User: What surface does this nanobody cover on its target, a bacterial PilZ domain-containing protein?

Target: MTKSRVLKRHHLIYYLEVFDLETNGLLGHLVDITTRGIKLVSKERLPLNKTFILKLMLPEGYFQEKEIHFEGKSLWSSNDINPDFFDTGFEVTSLSLEERKILRKLIEQIGFND

Starting nanobody: EVQLVESGGGLVRAGGSLRLSCAASLRTSDSNIKTMGWFRQDPGKEREFVAAIFIKVGSTSYPDSVKGRFTISKDNARNAVYLQMNNLKPEDTAVYYCAVSNSYMLSASYFDYWGQGTQVTVSS

Modelled complex:
Amino acid sequence: MTKSRVLKRHHLIYYLEVFDLETNGLLGHLVDITTRGIKLVSKERLPLNKTFILKLMLPEGYFQEKEIHFEGKSLWSSNDINPDFFDTGFEVTSLSLEERKILRKLIEQIGFND
Amino acid sequence: EVQLVESGGGLVRAGGSLRLSCAASLRTSDSNIKTMGWFRQDPGKEREFVAAIFIKVGSTSYPDSVKGRFTISKDNARNAVYLQMNNLKPEDTAVYYCAVSNSYMLSASYFDYWGQGTQVTVSS
């Protein structure tokens, strides 16, 4: 369980950066994603109960789009297993049809991550 | 259905300012609008993203080429969007379009409704 979580997180961090679209500041790296929510890991604790427009960078070669933008509200934060990092959970709502299609494709890619 | 009408374009010297307005005619069934924005286009080129305001959140986005010089704002009472353009440069010369989208994507292809455009010309 712990070993599996570390490998999954390492793969997601390496490939998928998440930015605040307004500031273009890095918020963290994707750890988990569904069409209802995402989890990020970051060196800094993120503000809670804040609605962001998230910019998620997509893997090269799999998507016509280089990035996807969608609304996410930060709901909770905790220390990561690695004490130098923080985990933050976001609620994802209000996806457009096109955003949902891109996200589903991405989730399928991540779901077979080995 | 959405109708968009831009105004405020014109001729201005480099270093000057202009304020563009976009009046939106929205029907109540068009509650899915998430983003209002401005694009610009030189003849023979693709439309270039200039500014966006995200209706629900109230935050904004700009490319580096205009950040710090252009400001998008919204008047909820008038259902209007404005683009304040300061310190204008000759390279800002273009037709400026108001547009709206039901997504947070900022490529022109994600914008569903467009105005007719207003010419901005910046002379040296």
């Amino acid at each position: 369980m712990t070993k599996s979580r570390v490998l999954k997180r390492h793969h997601l961090i390496y490939y998928l950066e998440v930015f605040d679209l307004e500031t273009n500041g890095l918020l963290g790296h994707l750890v988990d994603i569904t069409t209802r929510g995402i989890k990020l890991v970051s060196k800094e604790r993120l503000p809670l109960n804040k609605t962001f427009i998230l910019k998620l960078m997509l893997p090269e070669g799999y998507f016509q789009e280089k990035e996807i933008h969608f609304e996410g509200k930060s709901l909770w934060s905790s220390n990561d297993i690695n004490p130098d990092f923080f985990d933050t959970g976001f609620e994802v709502t209000s996806l457009s049809l096109e955003e949902r299609k891109i996200l589903r494709k991405l989730i399928e890619q991540i779901g077979f991550n080995d | 259905e959405v109708q968009l009408v831009e105004s405020g374009g014109g001729l201005v010297r480099a270093g000057g300012s202009l304020r563009l307005s976009c009046a939106a005619s929205l029907r109540t069934s068009d509650s899915n609008i998430k983003t209002m924005g401005w694009f610009r286009q030189d003849p023979g080129k693709e439309r270039e993203f200039v500014a966006a305001i995200f209706i629900k959140v109230g935050s904004t986005s700009y490319p580096d080429s205009v950040k710090g010089r252009f400001t998008i704002s919204k008047d909820n009472a008038r259902n209007a969007v404005y683009l304040q353009m300061n310190n204008l440069k000759p390279e800002d010369t273009a037709v400026y379009y108001c547009a709206v989208s039901n997504s947070y994507m900022l490529s022109a292809s994600y914008f569903d409704y467009w105005g007719q455009g207003t010419q901005v010309t910046v002379s040296s």

Model: It covers a patch rich in glutamate. The target presents I53 and the stretch from I68 to E71 on strands, L21, E22, E65 and S94 on loops, and E98 and E99 on a helix. The nanobody's CDR2 lies over L21, E22, I53 and E71, its CDR3 runs along the strand around H69 toward the helix, and K34 in its CDR1 reaches S94 and E99.

Numbering is sequential along each chain, with no antibody scheme. Structures and outcomes alike are computed, not measured: each effect comes from comparing predicted interfaces. Every design is judged against the baseline, the best nanobody so far.

User: What does S61Q do in the nanobody's CDR2?

Model: The modelled interaction gets stronger. Serine only grazes the target's L21, whereas glutamine rests against it and hydrogen bonds to its backbone. The longer reach probably outweighs the lost contact between nanobody V57 and target I53. This design becomes the baseline.

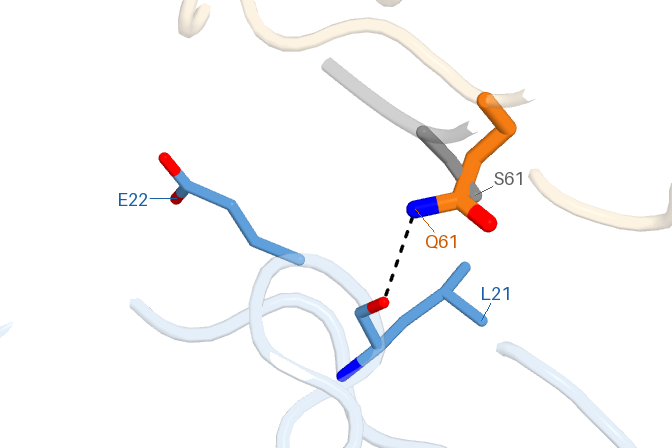
S61Q near target L21 and E22, with the old side chain gray, the new one orange and target residues blue. Each close-up shows one of several predicted models, with close polar atoms joined by dashes; the text counts only contacts that most of the models share.

User: What about S59G in CDR2 with Y104W and L106D in CDR3?

Model: The combination is computed to be highly unfavorable, so the baseline stays. Before the change, S59 meets the target's E22, Y104 spreads over its I53 and H69 to E71, and L106 leans on its H69. Afterward the nanobody has no reliable placement. Aspartate may suit this acidic surface poorly, but no single substitution can be blamed.

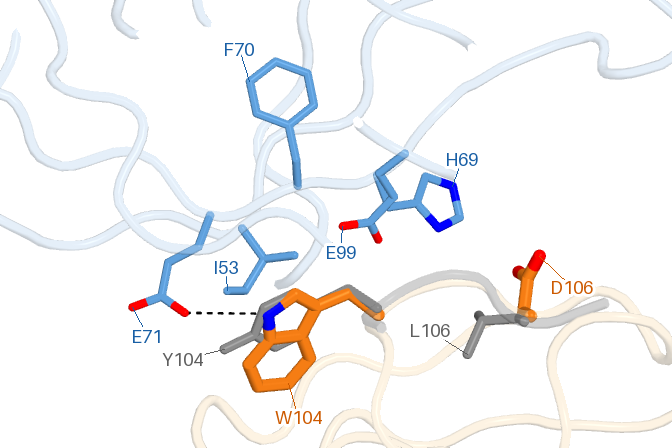
Y104W and L106D with target I53, H69, F70, E71 and E99.

User: How do S59R, N102G and S103K fare together?

Model: They make the modelled interaction much weaker and are dropped. The original serines sit against the target's E22 and E99, and N102 brushes its S96. Positive side chains might seem natural partners for those glutamates, yet no convincing complex emerges, leaving the cause unresolved.

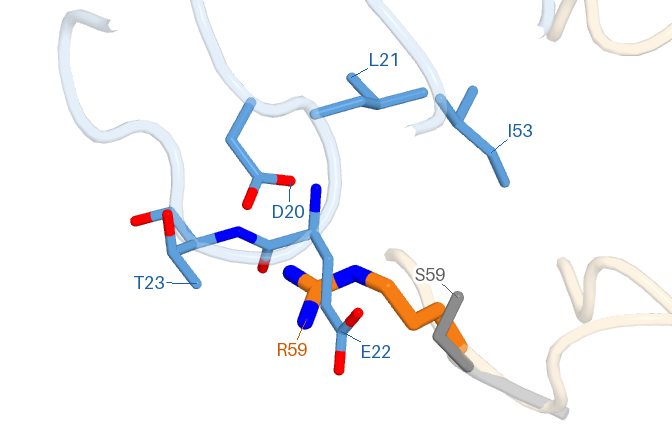
S59R, laid onto the earlier design's pose, beside target D20, L21, E22, T23 and I53.

User: And D30N, in CDR1?

Model: The modelled interaction is essentially unchanged. Neither aspartate nor asparagine keeps a lasting contact with the target, so the charge here probably matters little. The baseline keeps D30.

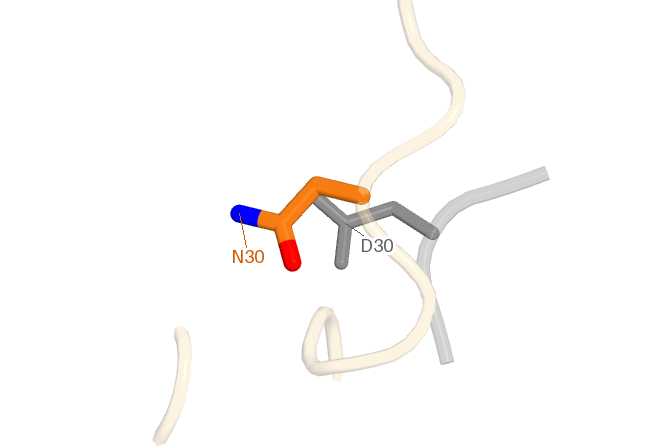
D30N, with no target residue close enough to be drawn.

User: What happens with N102P and S109K, both in CDR3?

Model: This pair is computed to be favorable, and both enter the baseline. Proline skims the target's S96 just as asparagine does. S109 has no regular partner, while lysine forms a salt bridge with the target's E65. That charge pairing is a plausible benefit, but proline could also stiffen the loop, and the design does not separate the two.

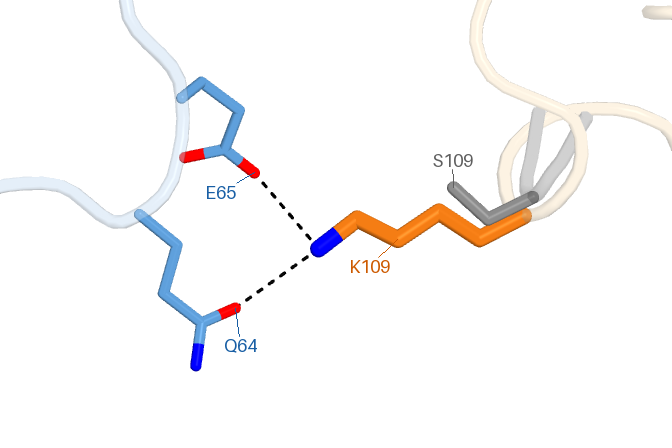
S109K beside target Q64 and E65.

User: What if position 61 now returns to serine, through Q61S?

Model: The modelled interaction gets weaker, so Q61 stays. Serine gives up the hydrogen bond to the backbone of the target's L21 and hardly reaches that residue. Nanobody V57 regains target I53, apparently too little compensation here.

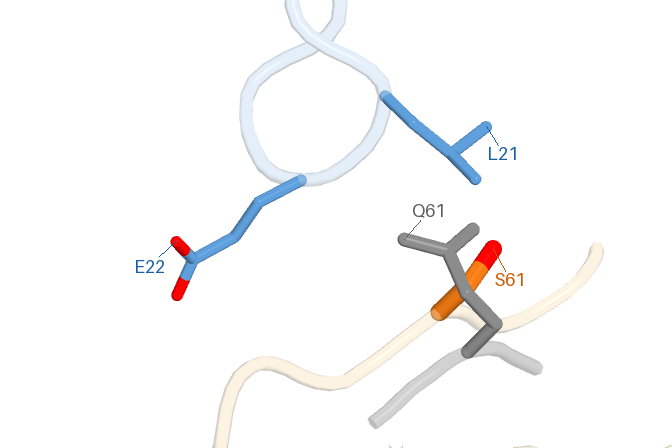
Q61S near target L21 and E22.

User: And Q61S combined with P102D?

Model: That is also computed to be unfavorable and is not kept. The hydrogen bond to the target's L21 disappears again, although nanobody V57 picks up target T51 and I53. Aspartate, like proline, only brushes the target's S96. Since Q61S is unfavorable alone, this says little about P102D.

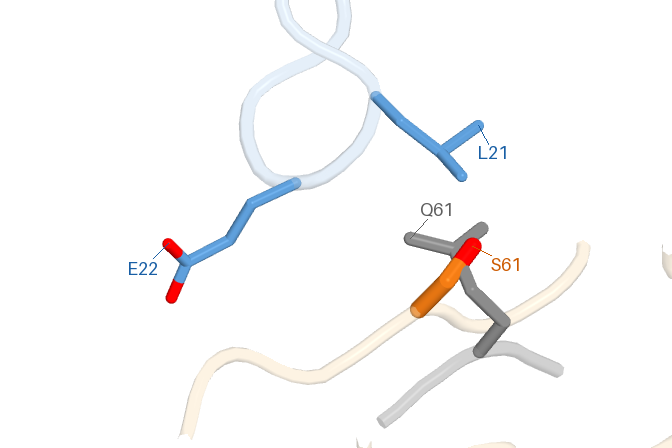
Q61S, from the design with P102D, beside target L21 and E22.

User: What does Y104A do in the middle of CDR3?

Model: It leaves the modelled interaction about the same, and the baseline retains tyrosine. The ring's contacts with the target's I53, F70 and E71 vanish, including a hydrogen bond to E71. Alanine still touches the target's H69, however, and keeps the backbone hydrogen bonds to H69 and E99.

Neighbors adjust too. Nanobody V57 gains target I53, K34 replaces K56 in lying against target E71, and S103 now hydrogen bonds to target E99. The backbone at 104 therefore seems to matter more than the ring.

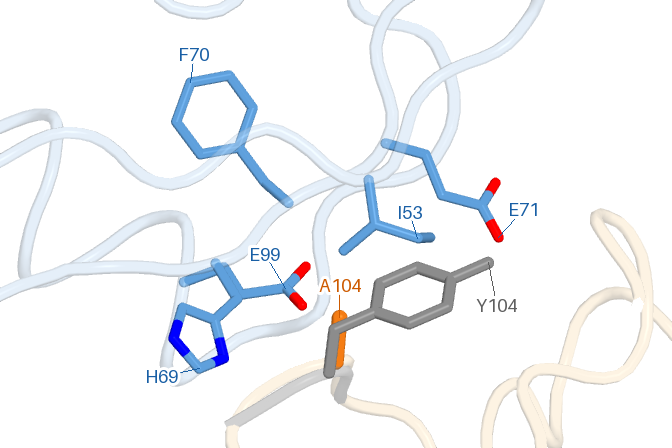
Y104A with target I53, H69, F70, E71 and E99.

User: How about Y110G, further along CDR3?

Model: The modelled interaction becomes far weaker, and the substitution is discarded. This tyrosine hydrogen bonds to the target's E65 and lies against its E65, E98 and I102. Glycine offers only a backbone hydrogen bond to E98. Nanobody K34 also loses its snug fit on target S94 and its salt bridge to E99, and K56 loosens against target E71. The ring may thus steady the wider interface.

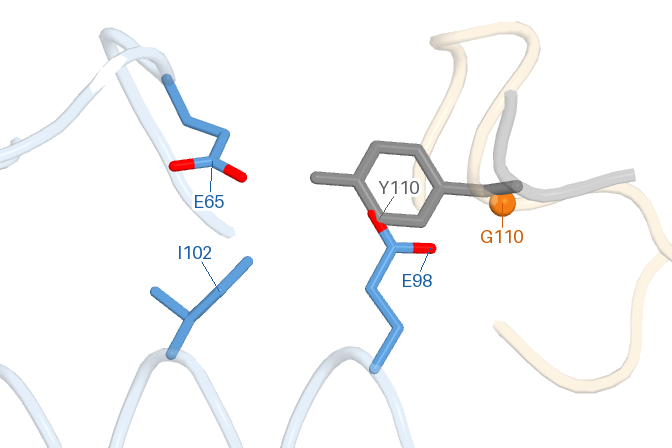
Y110G with target E65, E98 and I102.

User: What comes of F54M, P102I and Y110R together?

Model: They are computed to be strongly unfavorable, leaving the baseline in place. The design removes the aromatic ring that covers the target's L21 and I53, as well as the one beside its E65 and helix, and alters a residue that only grazes its S96. No trustworthy arrangement is predicted, so the loss cannot be divided among the three.

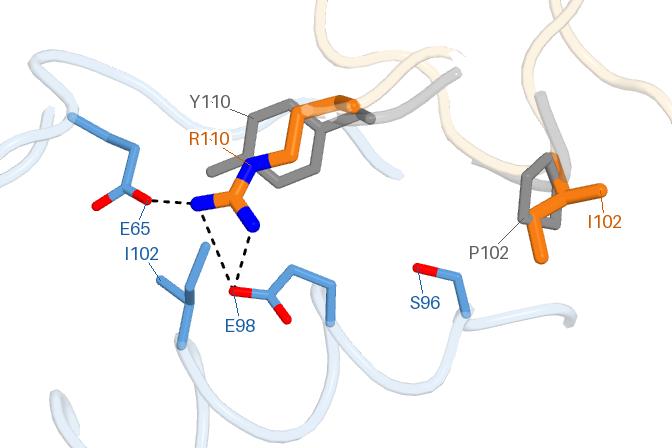
Y110R and P102I with target E65, S96, E98 and I102.

User: And Y110R alone?

Model: The modelled interaction again gets much weaker, so Y110 remains. Arginine does form salt bridges with the target's E65 and E98, but it loses tyrosine's close fit against those residues and target I102. Exposed salt bridges compete with water, and here they seem a poor replacement for a broad ring.

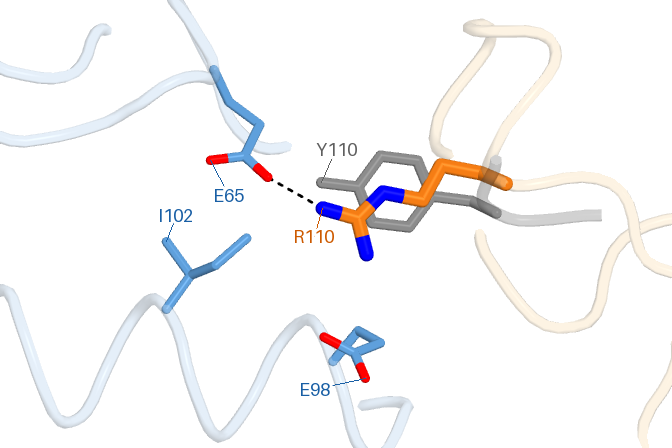
Y110R with target E65, E98 and I102.

User: What about Q61D, P102N and Y110I?

Model: This design is computed to be very unfavorable and is set aside. Aspartate loses hold of the target's L21, and asparagine still just skims its S96. Isoleucine touches target E98 but misses E65 and I102. Nanobody V57 gains target I53 and S103 hydrogen bonds to target E99, without rescuing the design. The result fits a need for tyrosine at 110, though the change at 61 may contribute.

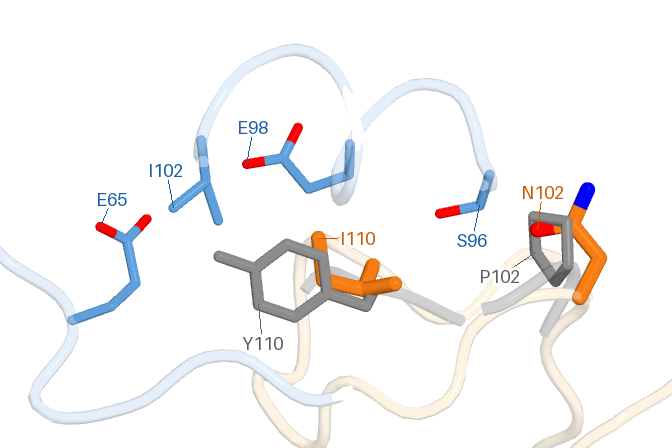
Y110I and P102N with target E65, S96, E98 and I102.

User: How does S103Q do in CDR3?

Model: It weakens the modelled interaction and is not carried forward. Serine rests only on the target's E99, while glutamine lies against its S96, E98 and E99 and hydrogen bonds to S96. Those added contacts do not explain the decline. Perhaps the larger side chain is awkward to accommodate so near the helix.

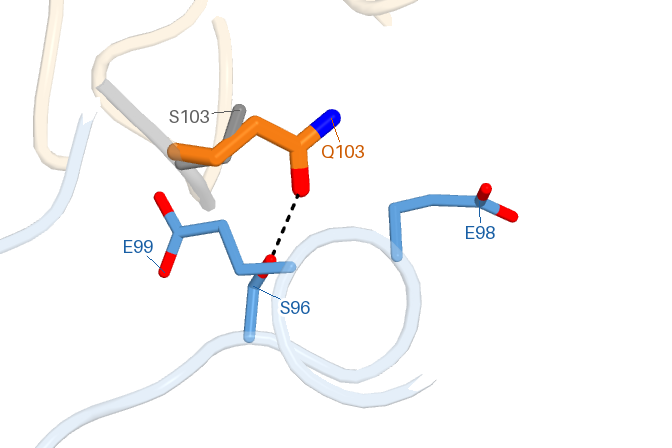
S103Q with target S96, E98 and E99.

User: And S103L, Y104T and L106Q together?

Model: A far weaker modelled interaction results, so the baseline holds. All three alter the CDR3 stretch that meets the target's H69 and E99, and the prediction finds no dependable binding position. Since alanine is tolerated at 104, losing the ring is unlikely to be the whole story. Bulk at 103, branching at 104 or polarity at 106 could each contribute.

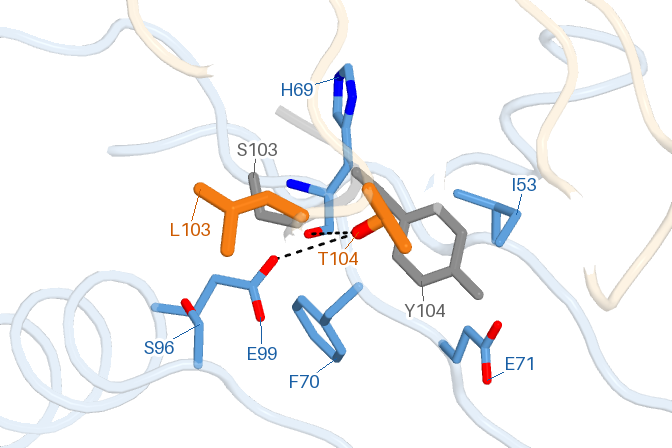
Y104T and S103L with target I53, H69, F70, E71, S96 and E99.

User: What does pairing F54Y with Y104I do?

Model: The pair is computed to be deeply unfavorable and is rejected. Both original rings touch the target's I53, and the new design has no credible docking position. A hydroxyl at 54 may fit badly against the target's nonpolar L21 and I53, or branched isoleucine may disturb the backbone hydrogen bonds at 104. Neither is tested alone.

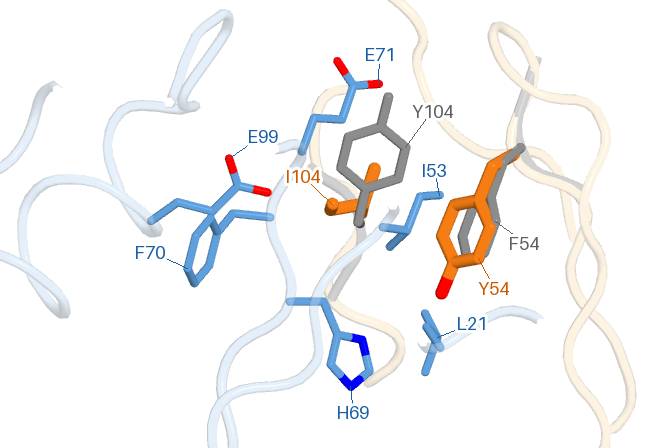
Y104I and F54Y with target L21, I53, H69, F70, E71 and E99.

User: What about M105G in CDR3?

Model: The modelled interaction gets far weaker, so methionine stays. M105 nestles against the target's I68 and H69, and with glycine the nanobody no longer settles into a clear position. This single substitution suggests that methionine is a hydrophobic anchor, although glycine may also make the loop too flexible.

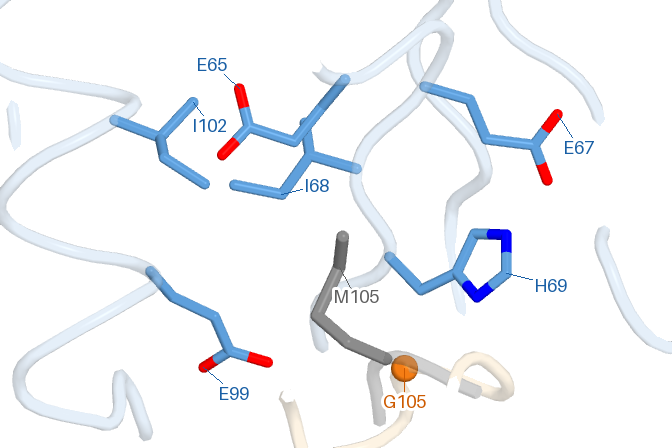
M105G among target E65, E67, I68, H69, E99 and I102.

User: What happens with Q61S, S103G and Y104A together?

Model: The modelled interaction gets stronger, and all three join the baseline. S61 only grazes the target's L21, G103 skims its S96 and E99, and A104 keeps the backbone hydrogen bonds to its H69 and E99. Nanobody V57 now lies against target T51, I53 and E71. Meanwhile, the salt bridges from nanobody K34 to target E99 and from K109 to target E65 disappear, and K56 sits less closely on target E71.

Alone, Q61S is unfavorable and Y104A is neutral, while S103G has no separate test. The smaller residues may together let the loops settle better, but none can take the credit individually.

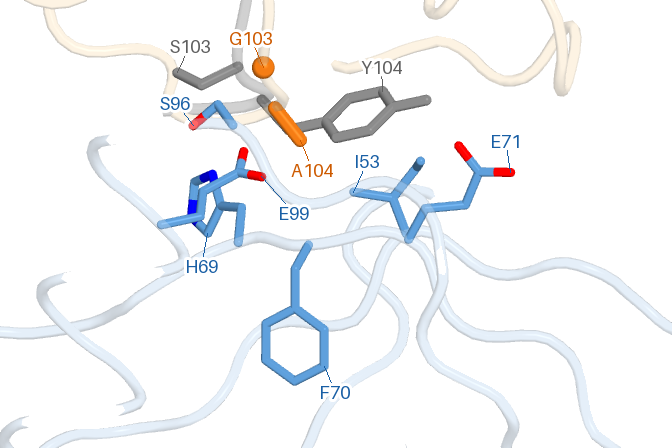
Y104A and S103G with target I53, H69, F70, E71, S96 and E99.

User: And V57P in CDR2 with G103T?

Model: These are computed to be unfavorable, and neither is kept. Proline retains the target's T51 and I53 but loses its E71. Threonine presses against target S96 and E99, while nanobody K34 recovers its salt bridge to E99 and K56 its close contact with E71. Proline's rigidity or the added bulk at 103 could be responsible, but the contacts do not settle which.

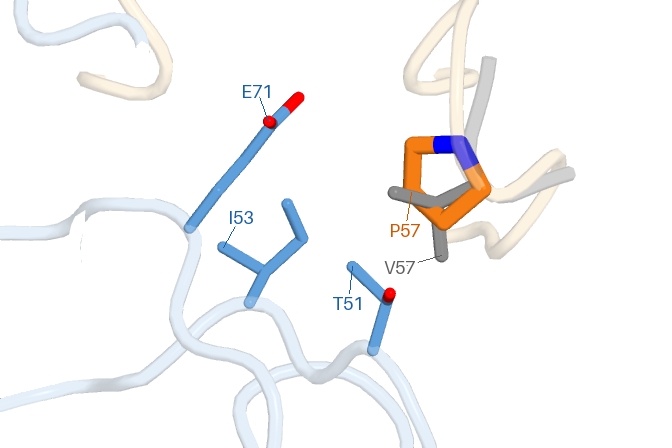
V57P with target T51, I53 and E71.

User: Which design comes out best overall?

Model: The one carrying N102P, S103G, Y104A and S109K, with position 61 back at its original serine. Its modelled interaction is far stronger than the starting nanobody's, and the interface is predicted with confidence, though real binding is unknown.

Final nanobody: EVQLVESGGGLVRAGGSLRLSCAASLRTSDSNIKTMGWFRQDPGKEREFVAAIFIKVGSTSYPDSVKGRFTISKDNARNAVYLQMNNLKPEDTAVYYCAVSPGAMLSAKYFDYWGQGTQVTVSS

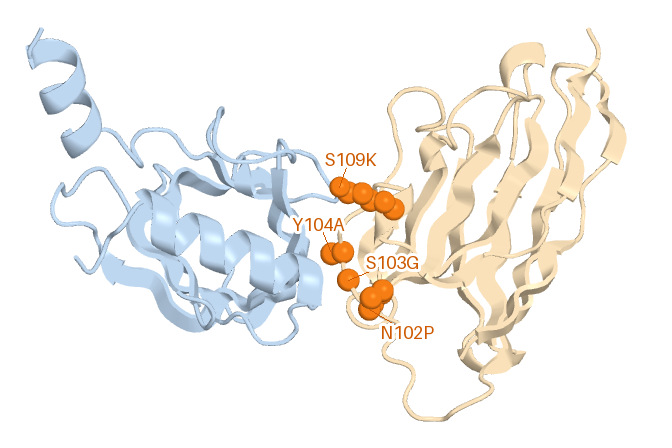
The final complex, with the target pale blue, the nanobody pale orange and side chains that differ from the start as orange spheres.

User: So what does this target want from a binder?

Model: The predictions favor two CDR3 anchors: hydrophobic methionine at 105 against the target's I68 and H69, and tyrosine at 110 between its E65 and helix. They also favor small residues at 103 and 104 in combination, with the backbone at 104 hydrogen bonded to target H69 and E99.

Around that core, the best design keeps nonpolar F54, V57 and L106 over the target's L21, T51, I53 and H69. Nanobody S59 and T60 meet target E22, K56 pairs with target E71, and K34 hydrogen bonds to the backbone of target S94. These roles are less certain, since none is tested singly. P102 and K109 are favorable as a pair, and glutamine at 61 helps while S103 and Y104 are present, but the best design does without it.

The predictions argue against stripping either anchor, enlarging position 103, or trading the ring at 110 for a positive charge. Even on this acidic surface, they appear to favor a close fit over additional salt bridges.